# Shaping a minibinder against a DUF4174 protein

The target, a DUF4174 domain-containing protein from Planctomycetota: MLTSLTLLLLMDPSVGVQSQQVAANLPTHFTSYTLAYREAQRSKKPLLVVLNPGEESSEVPVHLEDVRKTQQRRKLLERFVVVEIDTSTSHGQTVHKLFENKPLPHVAVIEREQQWQVFRTSRKLQGEDWNKILQTFQNGDRTASLNLDVQLQCPT

The starting binder, a helical design of 64 residues: DDEDLRELAEHGARLFLQRGEEDPADAELTREFYRAFQRARRSGASGRALLAVIFYFARRRQAR

Here is the predicted structure of the unmutated complex.
Amino acid sequence: MLTSLTLLLLMDPSVGVQSQQVAANLPTHFTSYTLAYREAQRSKKPLLVVLNPGEESSEVPVHLEDVRKTQQRRKLLERFVVVEIDTSTSHGQTVHKLFENKPLPHVAVIEREQQWQVFRTSRKLQGEDWNKILQTFQNGDRTASLNLDVQLQCPT
Amino acid sequence: DDEDLRELAEHGARLFLQRGEEDPADAELTREFYRAFQRARRSGASGRALLAVIFYFARRRQAR
């Protein structure tokens, strides 16, 4: 008789999702918030959330391909589960509302231990800002945010 | 899919509570939210209904 505990772990939906990603080579670039959140919990990685305007908006999106242009940032991004949300979709509109409809693009980091939002900004980020954010939160723990002054006060 | 919406609502509730802890002026509204959300969850509310609770309280927080 298989123990119920072992069987429950094998029936975890995140395990099934993991097997479907083998051919994609990379892992951690999602467009579904729910799937990304599940993977971040399973892999014990912080979640990097990028909320982008739709293609018809005049707002300038975060281009993750630009963030990935340096080897340093590519290595740092491997420590995160990354989700890019198109806020023009039904799913994206719902997620944007959960982030209080902050101005777009909006970037947030959710730490791996208790899923606290330890960083959020709608300010334009440049390469140096990305280096600092990724370096600060790469270990996915909550205490890292106490040493970072990058989190801008954004009155809404 | 309702299961996906309920899961999204659970995470959204966590975000709402965390934001409420950042500002003492929101403490009572945040407690009211927690009670309403838990009541809806225990009654078997759909994911859409749970999201509606979150959005209702988010609007109230912004309006004050």
């Amino acid at each position: 008789m298989l123990t119920s505990l072992t069987l429950l772990l094998l029936m975890d939906p995140s395990v099934g999702v993991q097997s479907q990603q083998v051919a994609a080579n990379l892992p951690t670039h999602f467009t579904s918030y729910t799937l990304a959140y599940r993977e971040a919990q399973r892999s014990k990685k912080p979640l990097l959330v990028v909320l982008n305007p739709g293609e018809e908006s005049s707002e300038v999106p975060v281009h993750l391909e630009d963030v990935r242009k340096t080897q340093q940032r590519r290595k740092l991004l491997e420590r995160f589960v990354v989700v890019e949300i198109d806020t023009s979709t039904s799913h994206g509109q719902t997620v944007h509302k959960l982030f209080e409809n902050k101005p777009l693009p909006h970037v947030a980091v959710i730490e791996r231990e208790q899923q606290w939002q330890v960083f959020r900004t709608s300010r334009k980020l440049q390469g140096e800002d990305w280096n600092k954010i990724l370096q600060t939160f790469q270990n996915g723990d909550r205490t890292a945010s106490l040493n970072l002054d990058v989190q801008l006060q954004c009155p809404t | 899919d309702d299961e996906d919406l309920r899961e999204l609502a659970e995470h959204g509730a966590r975000l709402f509570l965390q934001r409420g802890e950042e500002d003492p002026a929101d403490a009572e509204l945040t407690r009211e939210f927690y009670r309403a959300f838990q009541r809806a969850r225990r009654s078997g509310a759909s994911g859409r209904a749970l999201l509606a609770v979150i959005f209702y309280f988010a609007r109230r927080r912004q309006a004050r």

Binder helix 1 runs from target Tyr33, Thr34, Tyr37 and Arg38, past Leu98 and Phe99, to the target's Gln114–Gln117 loop and Arg120. Binder helix 3 lies against target Thr94, Lys97, Leu98 and Glu100.

All structures and binding outcomes here come from computation, and none has been measured. Each design is made from, and compared with, the best one so far, called the parent.

## Around target Thr94, Leu98 and Glu100

Would Leu51→Lys be worth keeping? No, predicted binding declines sharply. On binder helix 3, Leu51 rests against target Thr94, which lysine only grazes, and binder Arg19 also loses its packing with target Arg120. A charged, flexible chain is probably a poor substitute for leucine's compact nonpolar surface.

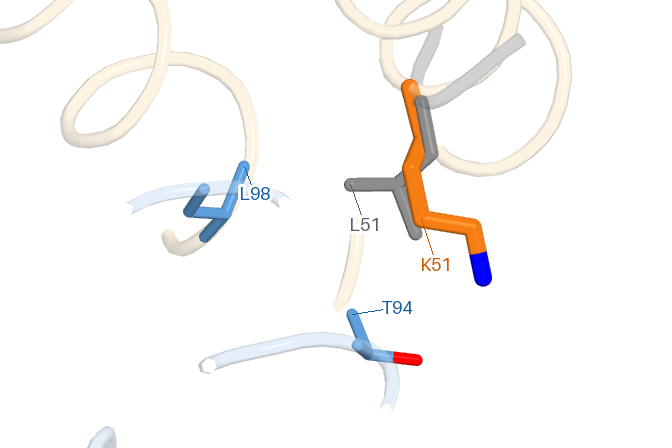
Leu51→Lys beside target Thr94 and Leu98, with the old side chain gray, the new one orange and target residues blue. Throughout, dashed lines are the polar contacts of just the one model drawn; the text follows the consensus of the predictions, so the two can differ.

How does Gln62→Ala change affinity? It is predicted to raise it, and this design becomes the parent. Gln62, late in binder helix 3, only brushes target Glu100, and alanine makes no lasting contact. Elsewhere, binder Glu21 settles against target Trp116, while binder His11 loses its hydrogen bond to target Tyr37. These changes do not clearly explain the gain.

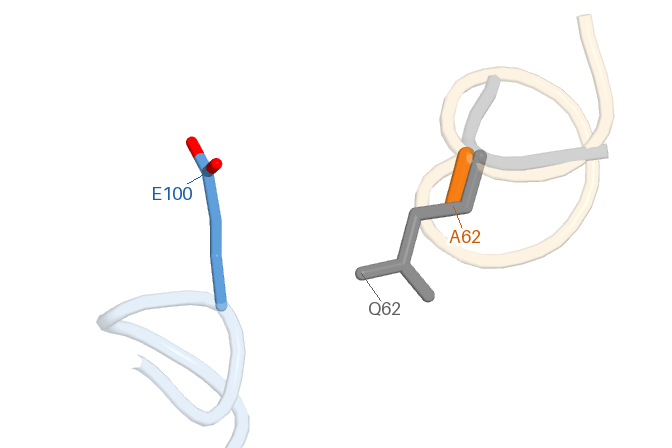
Gln62→Ala near target Glu100.

## Helix 1, from target Tyr33 to Arg120

What is the net effect of Leu8→Phe? A large loss in modelled binding. Binder Leu8 sits against target Tyr33 and Leu98. Phenylalanine also reaches target Thr94 and Val95, but the binder shifts and its Ile54 leaves target Leu98. The rigid ring may be too bulky, even though it touches more of the target.

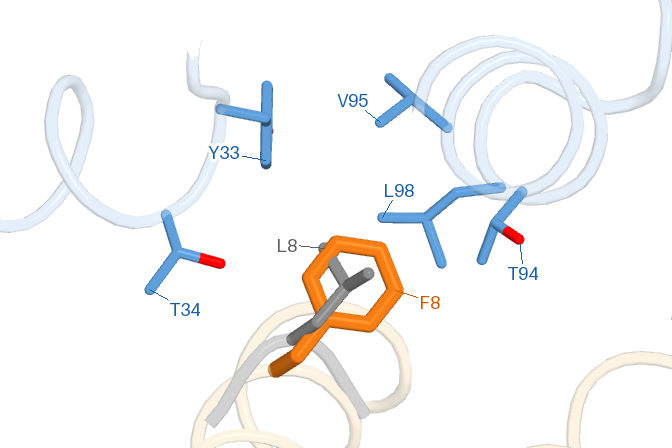
Leu8→Phe among target Tyr33, Thr94, Val95 and Leu98.

Is binding better after Arg19→Ile/Glu21→Asp? No, it is predicted to be much worse. Isoleucine touches target Glu100 but cannot reproduce arginine's salt bridge to it, and the shorter aspartate scarcely reaches target Trp116. The lost charge pair is a plausible cause, though neither replacement is tested alone.

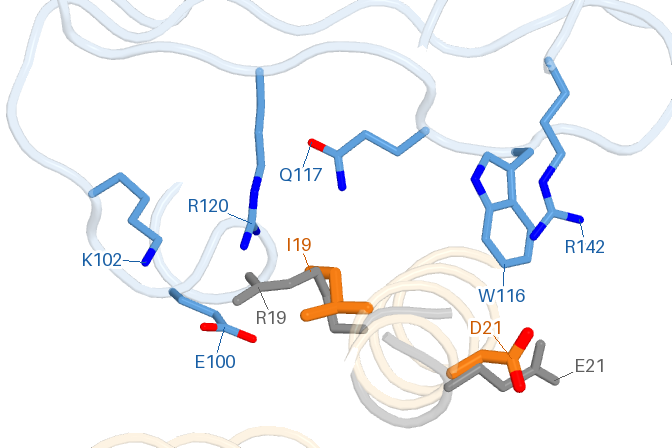
Arg19→Ile/Glu21→Asp with target Glu100, Trp116 and Arg120.

Would adopting Asp4→Gln/Glu22→Gln help? Not especially; computed binding hardly changes, and the parent stays. Binder Asp4 forms a salt bridge with target Arg38, as binder Glu22 does with target Arg120. The neutral glutamines give up both and merely skim target Thr34 and Gln117. These bridges, at opposite ends of helix 1, appear dispensable.

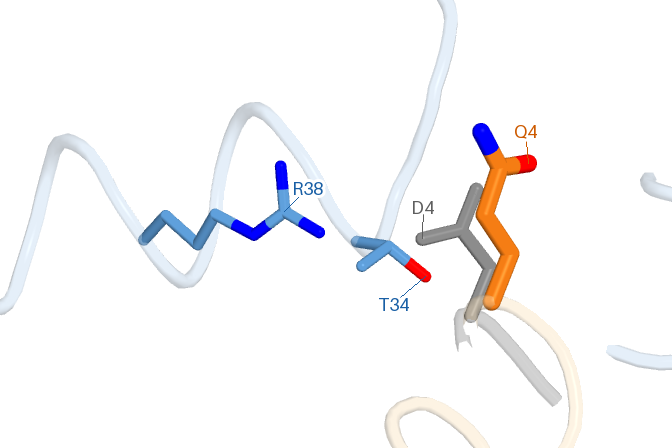
Asp4→Gln near target Thr34 and Arg38.

What does Glu7→Lys/Leu8→Phe do to affinity? It is expected to lower it greatly. The binder cannot be placed reliably, so its new contacts are unknown. Binder Glu7 pairs with target Arg38 in the parent, and lysine could turn that attraction into repulsion. However, Phe8 is already very damaging alone, which leaves lysine's share uncertain.

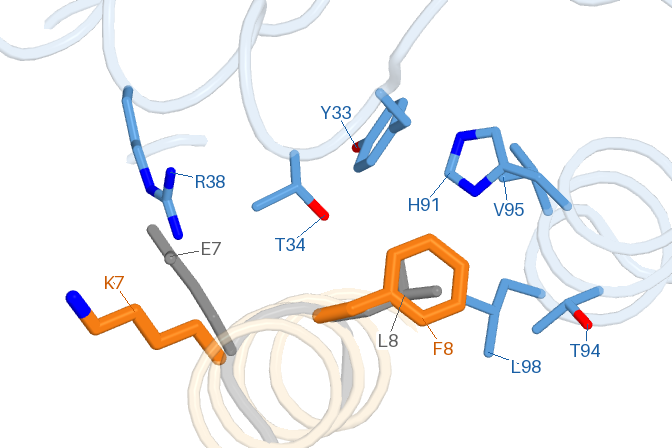
Glu7→Lys/Leu8→Phe laid onto the parent's pose, with target Tyr33, Arg38 and Leu98.

## The target's Lys97–Leu98 backbone and Trp116

What is the overall result of Ala58→Gln? A gain in predicted binding, and the replacement is carried forward. Alanine on binder helix 3 has no stable target contact, whereas glutamine hydrogen-bonds to the backbone of target Lys97 and Leu98. Its longer chain and amide tip probably satisfy polar groups beyond alanine's reach. Binder His11 also regains its bond to target Tyr37, and binder Leu51 now meets target Leu98.

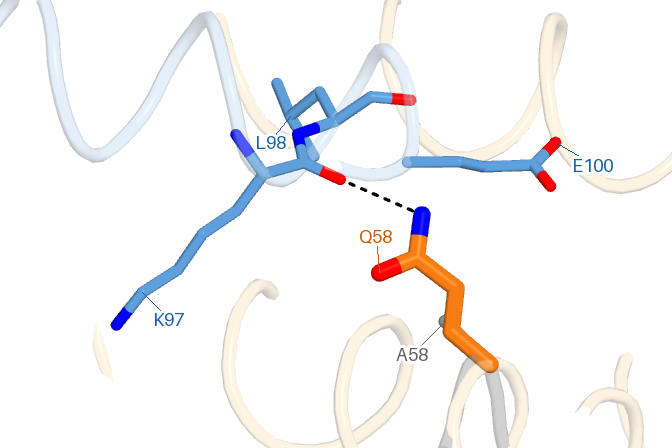
Ala58→Gln beside target Lys97, Leu98 and Glu100.

Does Glu21→Tyr make binding better? No, the prediction is essentially unchanged, and the parent is kept. Binder Glu21 leans on target Trp116, while tyrosine finds no consistent partner. An aromatic ring placed near a tryptophan need not stack with it, and the original contact seems to contribute little.

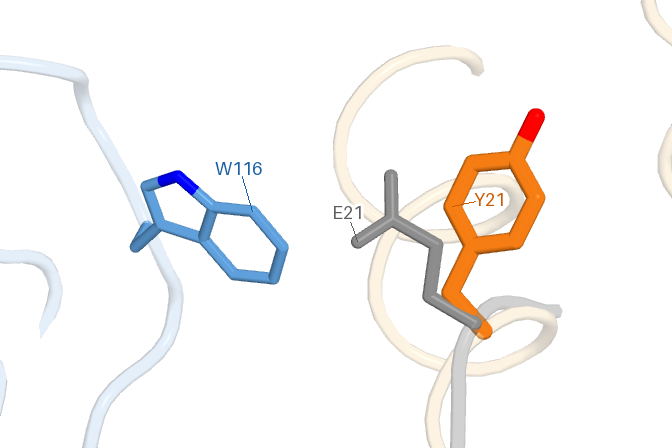
Glu21→Tyr near target Trp116.

## The nonpolar centre and its charged border

With Gln58 in place, is Leu8→Phe worth adopting? No, modelled binding again falls steeply. Here both side chains touch target Tyr33, Thr94, Val95 and Leu98, so the ring adds no partner. Meanwhile, binder His11 and Arg14 lose hydrogen bonds to target Tyr37 and the Gln114 backbone, respectively. Extra bulk appears to disturb the fit along helix 1.

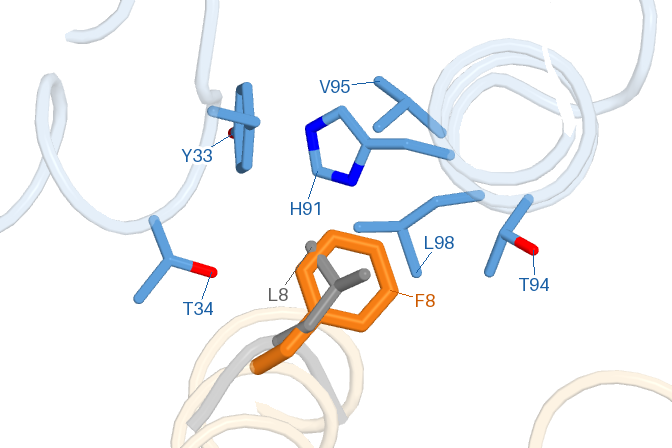
Leu8→Phe with target Tyr33, His91, Thr94, Val95 and Leu98.

How does affinity respond to Arg19→Glu/Phe55→Tyr? It drops heavily in the prediction. Binder Glu19 gains a salt bridge to target Arg120 and a hydrogen bond to target Gln117, but faces the like charge of target Glu100, arginine's former partner. Binder Tyr55 keeps phenylalanine's contact with target Lys97 and loses that with Leu98. Repulsion, poorer nonpolar packing or both could be responsible.

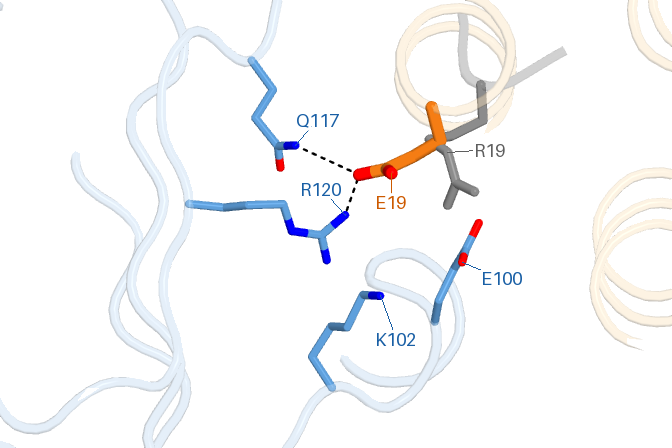
Arg19→Glu among target Glu100, Lys102, Gln117 and Arg120.

What is the net effect of Leu15→Met/Tyr56→Arg? A computed gain in binding, so both replacements enter the parent. Binder Leu15 contacts target Phe99 and Gln117, whereas methionine lies against target Leu98 and Phe99 as the binder repositions. Its flexible, unbranched chain may follow this nonpolar patch more closely. Binder position 56 has no persistent target contact before or after, but an indirect contribution cannot be excluded.

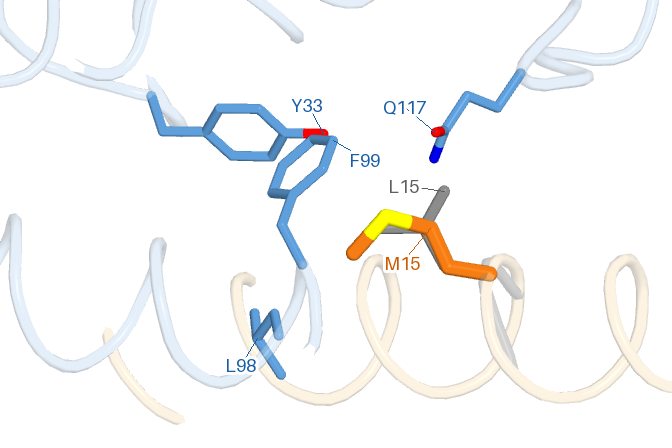
Leu15→Met near target Leu98, Phe99 and Gln117, with the old binder laid onto the new pose.

## Target Tyr37 and the Gln114–Gln117 loop

Is binding improved by Gly12→Gln/Arg14→Gln? No, it is predicted to be far weaker, and no trustworthy arrangement of the complex emerges. In the parent, Gly12 lightly touches target Leu98, and Arg14 lies along target Gln115. Glutamine might crowd the space that glycine leaves open, or arginine's loss might matter; without reliable new contacts, both remain guesses.

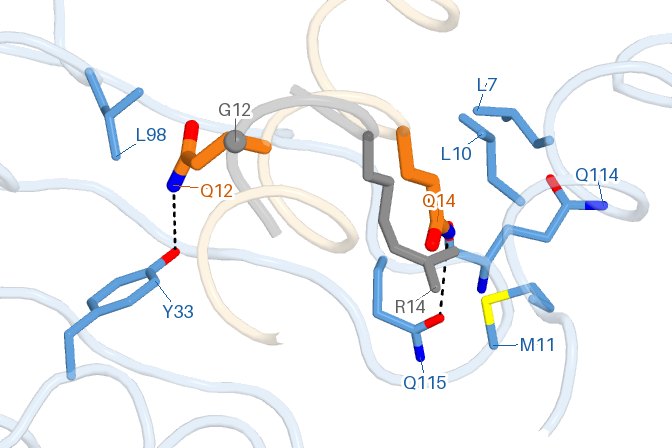
Gly12→Gln/Arg14→Gln with target Tyr33, Leu98, Gln114 and Gln115.

Would His11→Trp/Arg19→Lys be worth retaining? No, expected binding declines. Tryptophan keeps histidine's packing with target Tyr33 and Tyr37, hydrogen-bonds to Tyr33 and extends to target Leu98 and Phe99. Lysine, although positive, loses the bridge to target Glu100, and binder Gln18 loses its bond to the target's Gln117 backbone. Lysine's shorter reach or tryptophan's bulk may outweigh the added contacts.

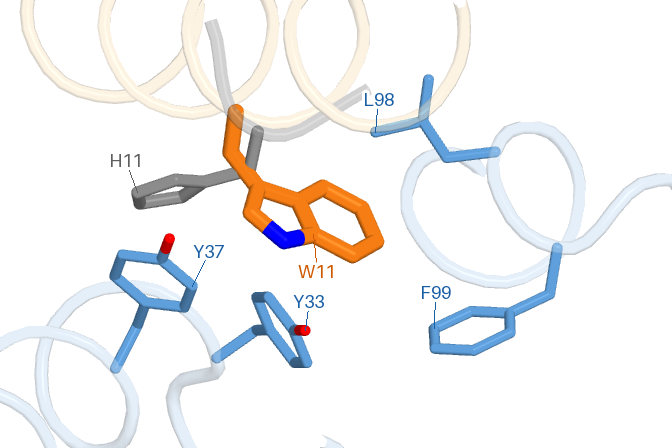
His11→Trp among target Tyr33, Tyr37, Leu98 and Phe99.

How does Arg14→Lys alter affinity? The model leaves it about level, so arginine stays. Binder Arg14 rests on target Gln115, while lysine makes only glancing contact with target Tyr37, Gln114 and Gln115. Close packing seems unnecessary here, at least when a long, positive side chain is preserved.

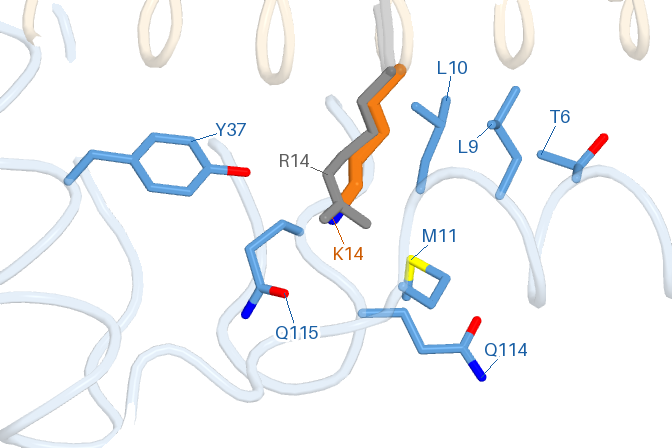
Arg14→Lys near target Tyr37, Gln114 and Gln115.

On balance, what comes of Glu21→Arg? No appreciable change in predicted binding, and it is not adopted. Binder Glu21 hydrogen-bonds to target Ser4 and touches target Trp116; arginine keeps only the tryptophan contact, in a shifted pose. Tolerance of a charge reversal suggests that this position makes few demands.

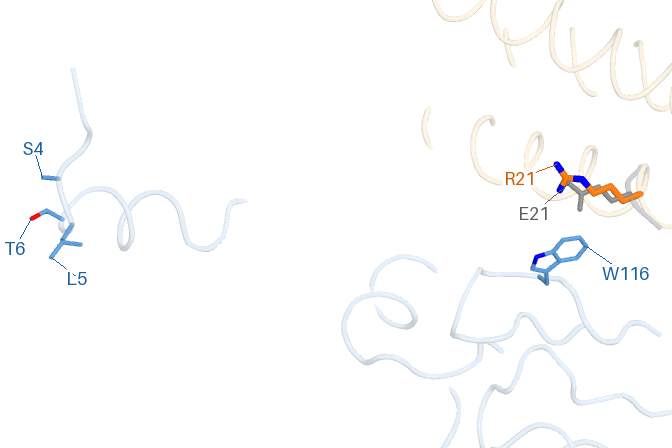
Glu21→Arg beside target Ser4 and Trp116.

## Target Thr34 and the periphery

Is binding any better with Glu7→Met/Leu8→Gln? No, it is computed to be much worse. Methionine lies against target Thr34, Tyr37 and Arg38 but forfeits glutamate's salt bridge to Arg38. Glutamine hydrogen-bonds to target Thr34 while giving up leucine's packing with target Tyr33, Thr34, His91 and Leu98. A polar amide probably suits this largely nonpolar spot badly, though the missing bridge may also count.

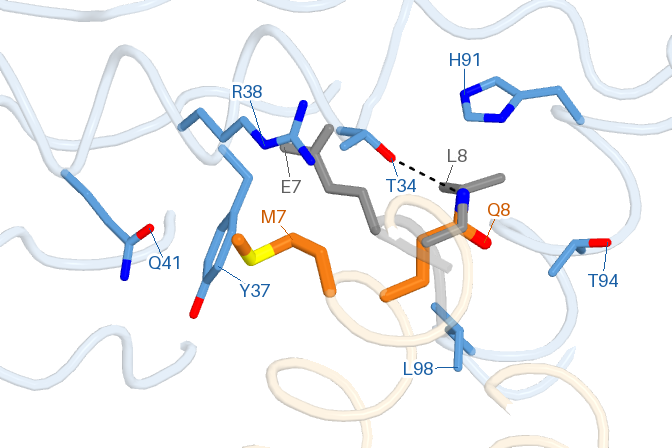
Glu7→Met/Leu8→Gln with target Thr34, Tyr37, Arg38, His91 and Leu98.

Is Gln38→Met worth keeping? Not particularly; modelled binding barely moves, and the parent stands. This position is on binder helix 2, where neither side chain engages the target steadily, so the added nonpolar surface apparently goes unused.

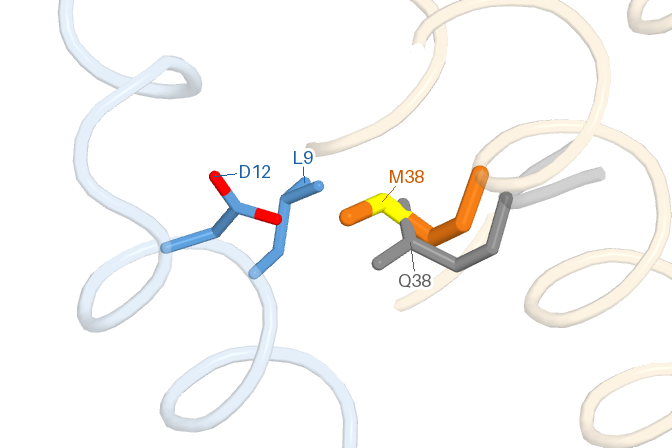
Binder Gln38→Met with target Leu9 and Asp12.

How does Glu3→Lys affect affinity? It is predicted to stay about the same, and glutamate is retained. At the start of binder helix 1, Glu3 has no regular target partner, and lysine only brushes target Val17. With no salt bridge made or broken, the charge seems unimportant.

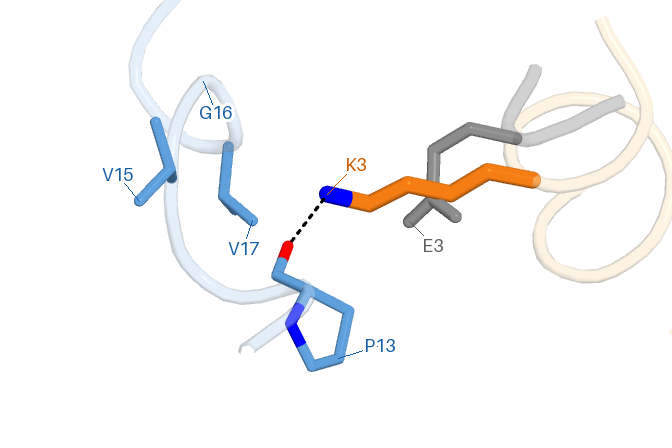
Glu3→Lys near target Pro13, Val15, Gly16 and Val17.

## The whole interface

The best design carries Leu15→Met/Tyr56→Arg/Ala58→Gln/Gln62→Ala. It is predicted to bind far better than the starting binder, and its interface is modelled with confidence.

Its sequence: DDEDLRELAEHGARMFLQRGEEDPADAELTREFYRAFQRARRSGASGRALLAVIFRFQRRRAAR

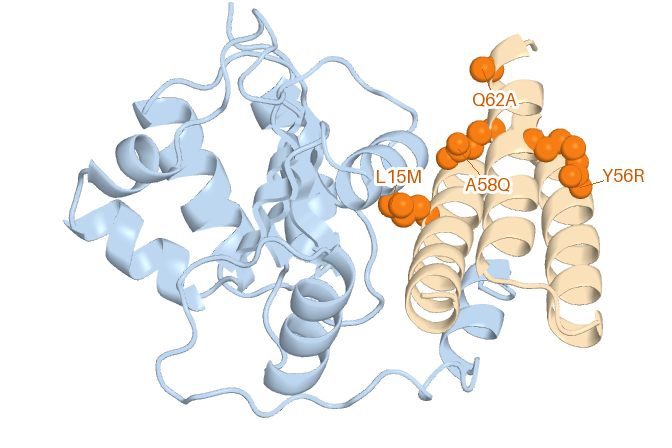
The final complex, with the target pale blue, the binder pale orange and side chains that differ from the start as orange spheres.

The predictions favor a closely fitted nonpolar centre around target Tyr33, Thr94, Leu98 and Phe99. On the binder, that means leucine at 8 and 51, supported by His11, Ile54 and Phe55, with methionine at 15 favored in company with Arg56. Alongside this centre, they favor binder Gln58 for hydrogen bonds to the target backbone, and a small alanine at 62.

The best design also retains binder Gln18 against the target's loop backbone, Glu7 opposite target Arg38, and Arg19 opposite target Glu100. Their individual importance is less certain, since Gln18 is never replaced and the others change only in pairs. Binder positions 3, 4, 21, 22 and 38 each tolerate some change, and 14 accepts lysine.

The predictions disfavor a bulky ring at binder position 8 and lysine at 51. Paired replacements also caution against a polar residue at 8, enlarging Gly12 or giving up Arg19. Added contacts seem to help only when the existing centre can accommodate them.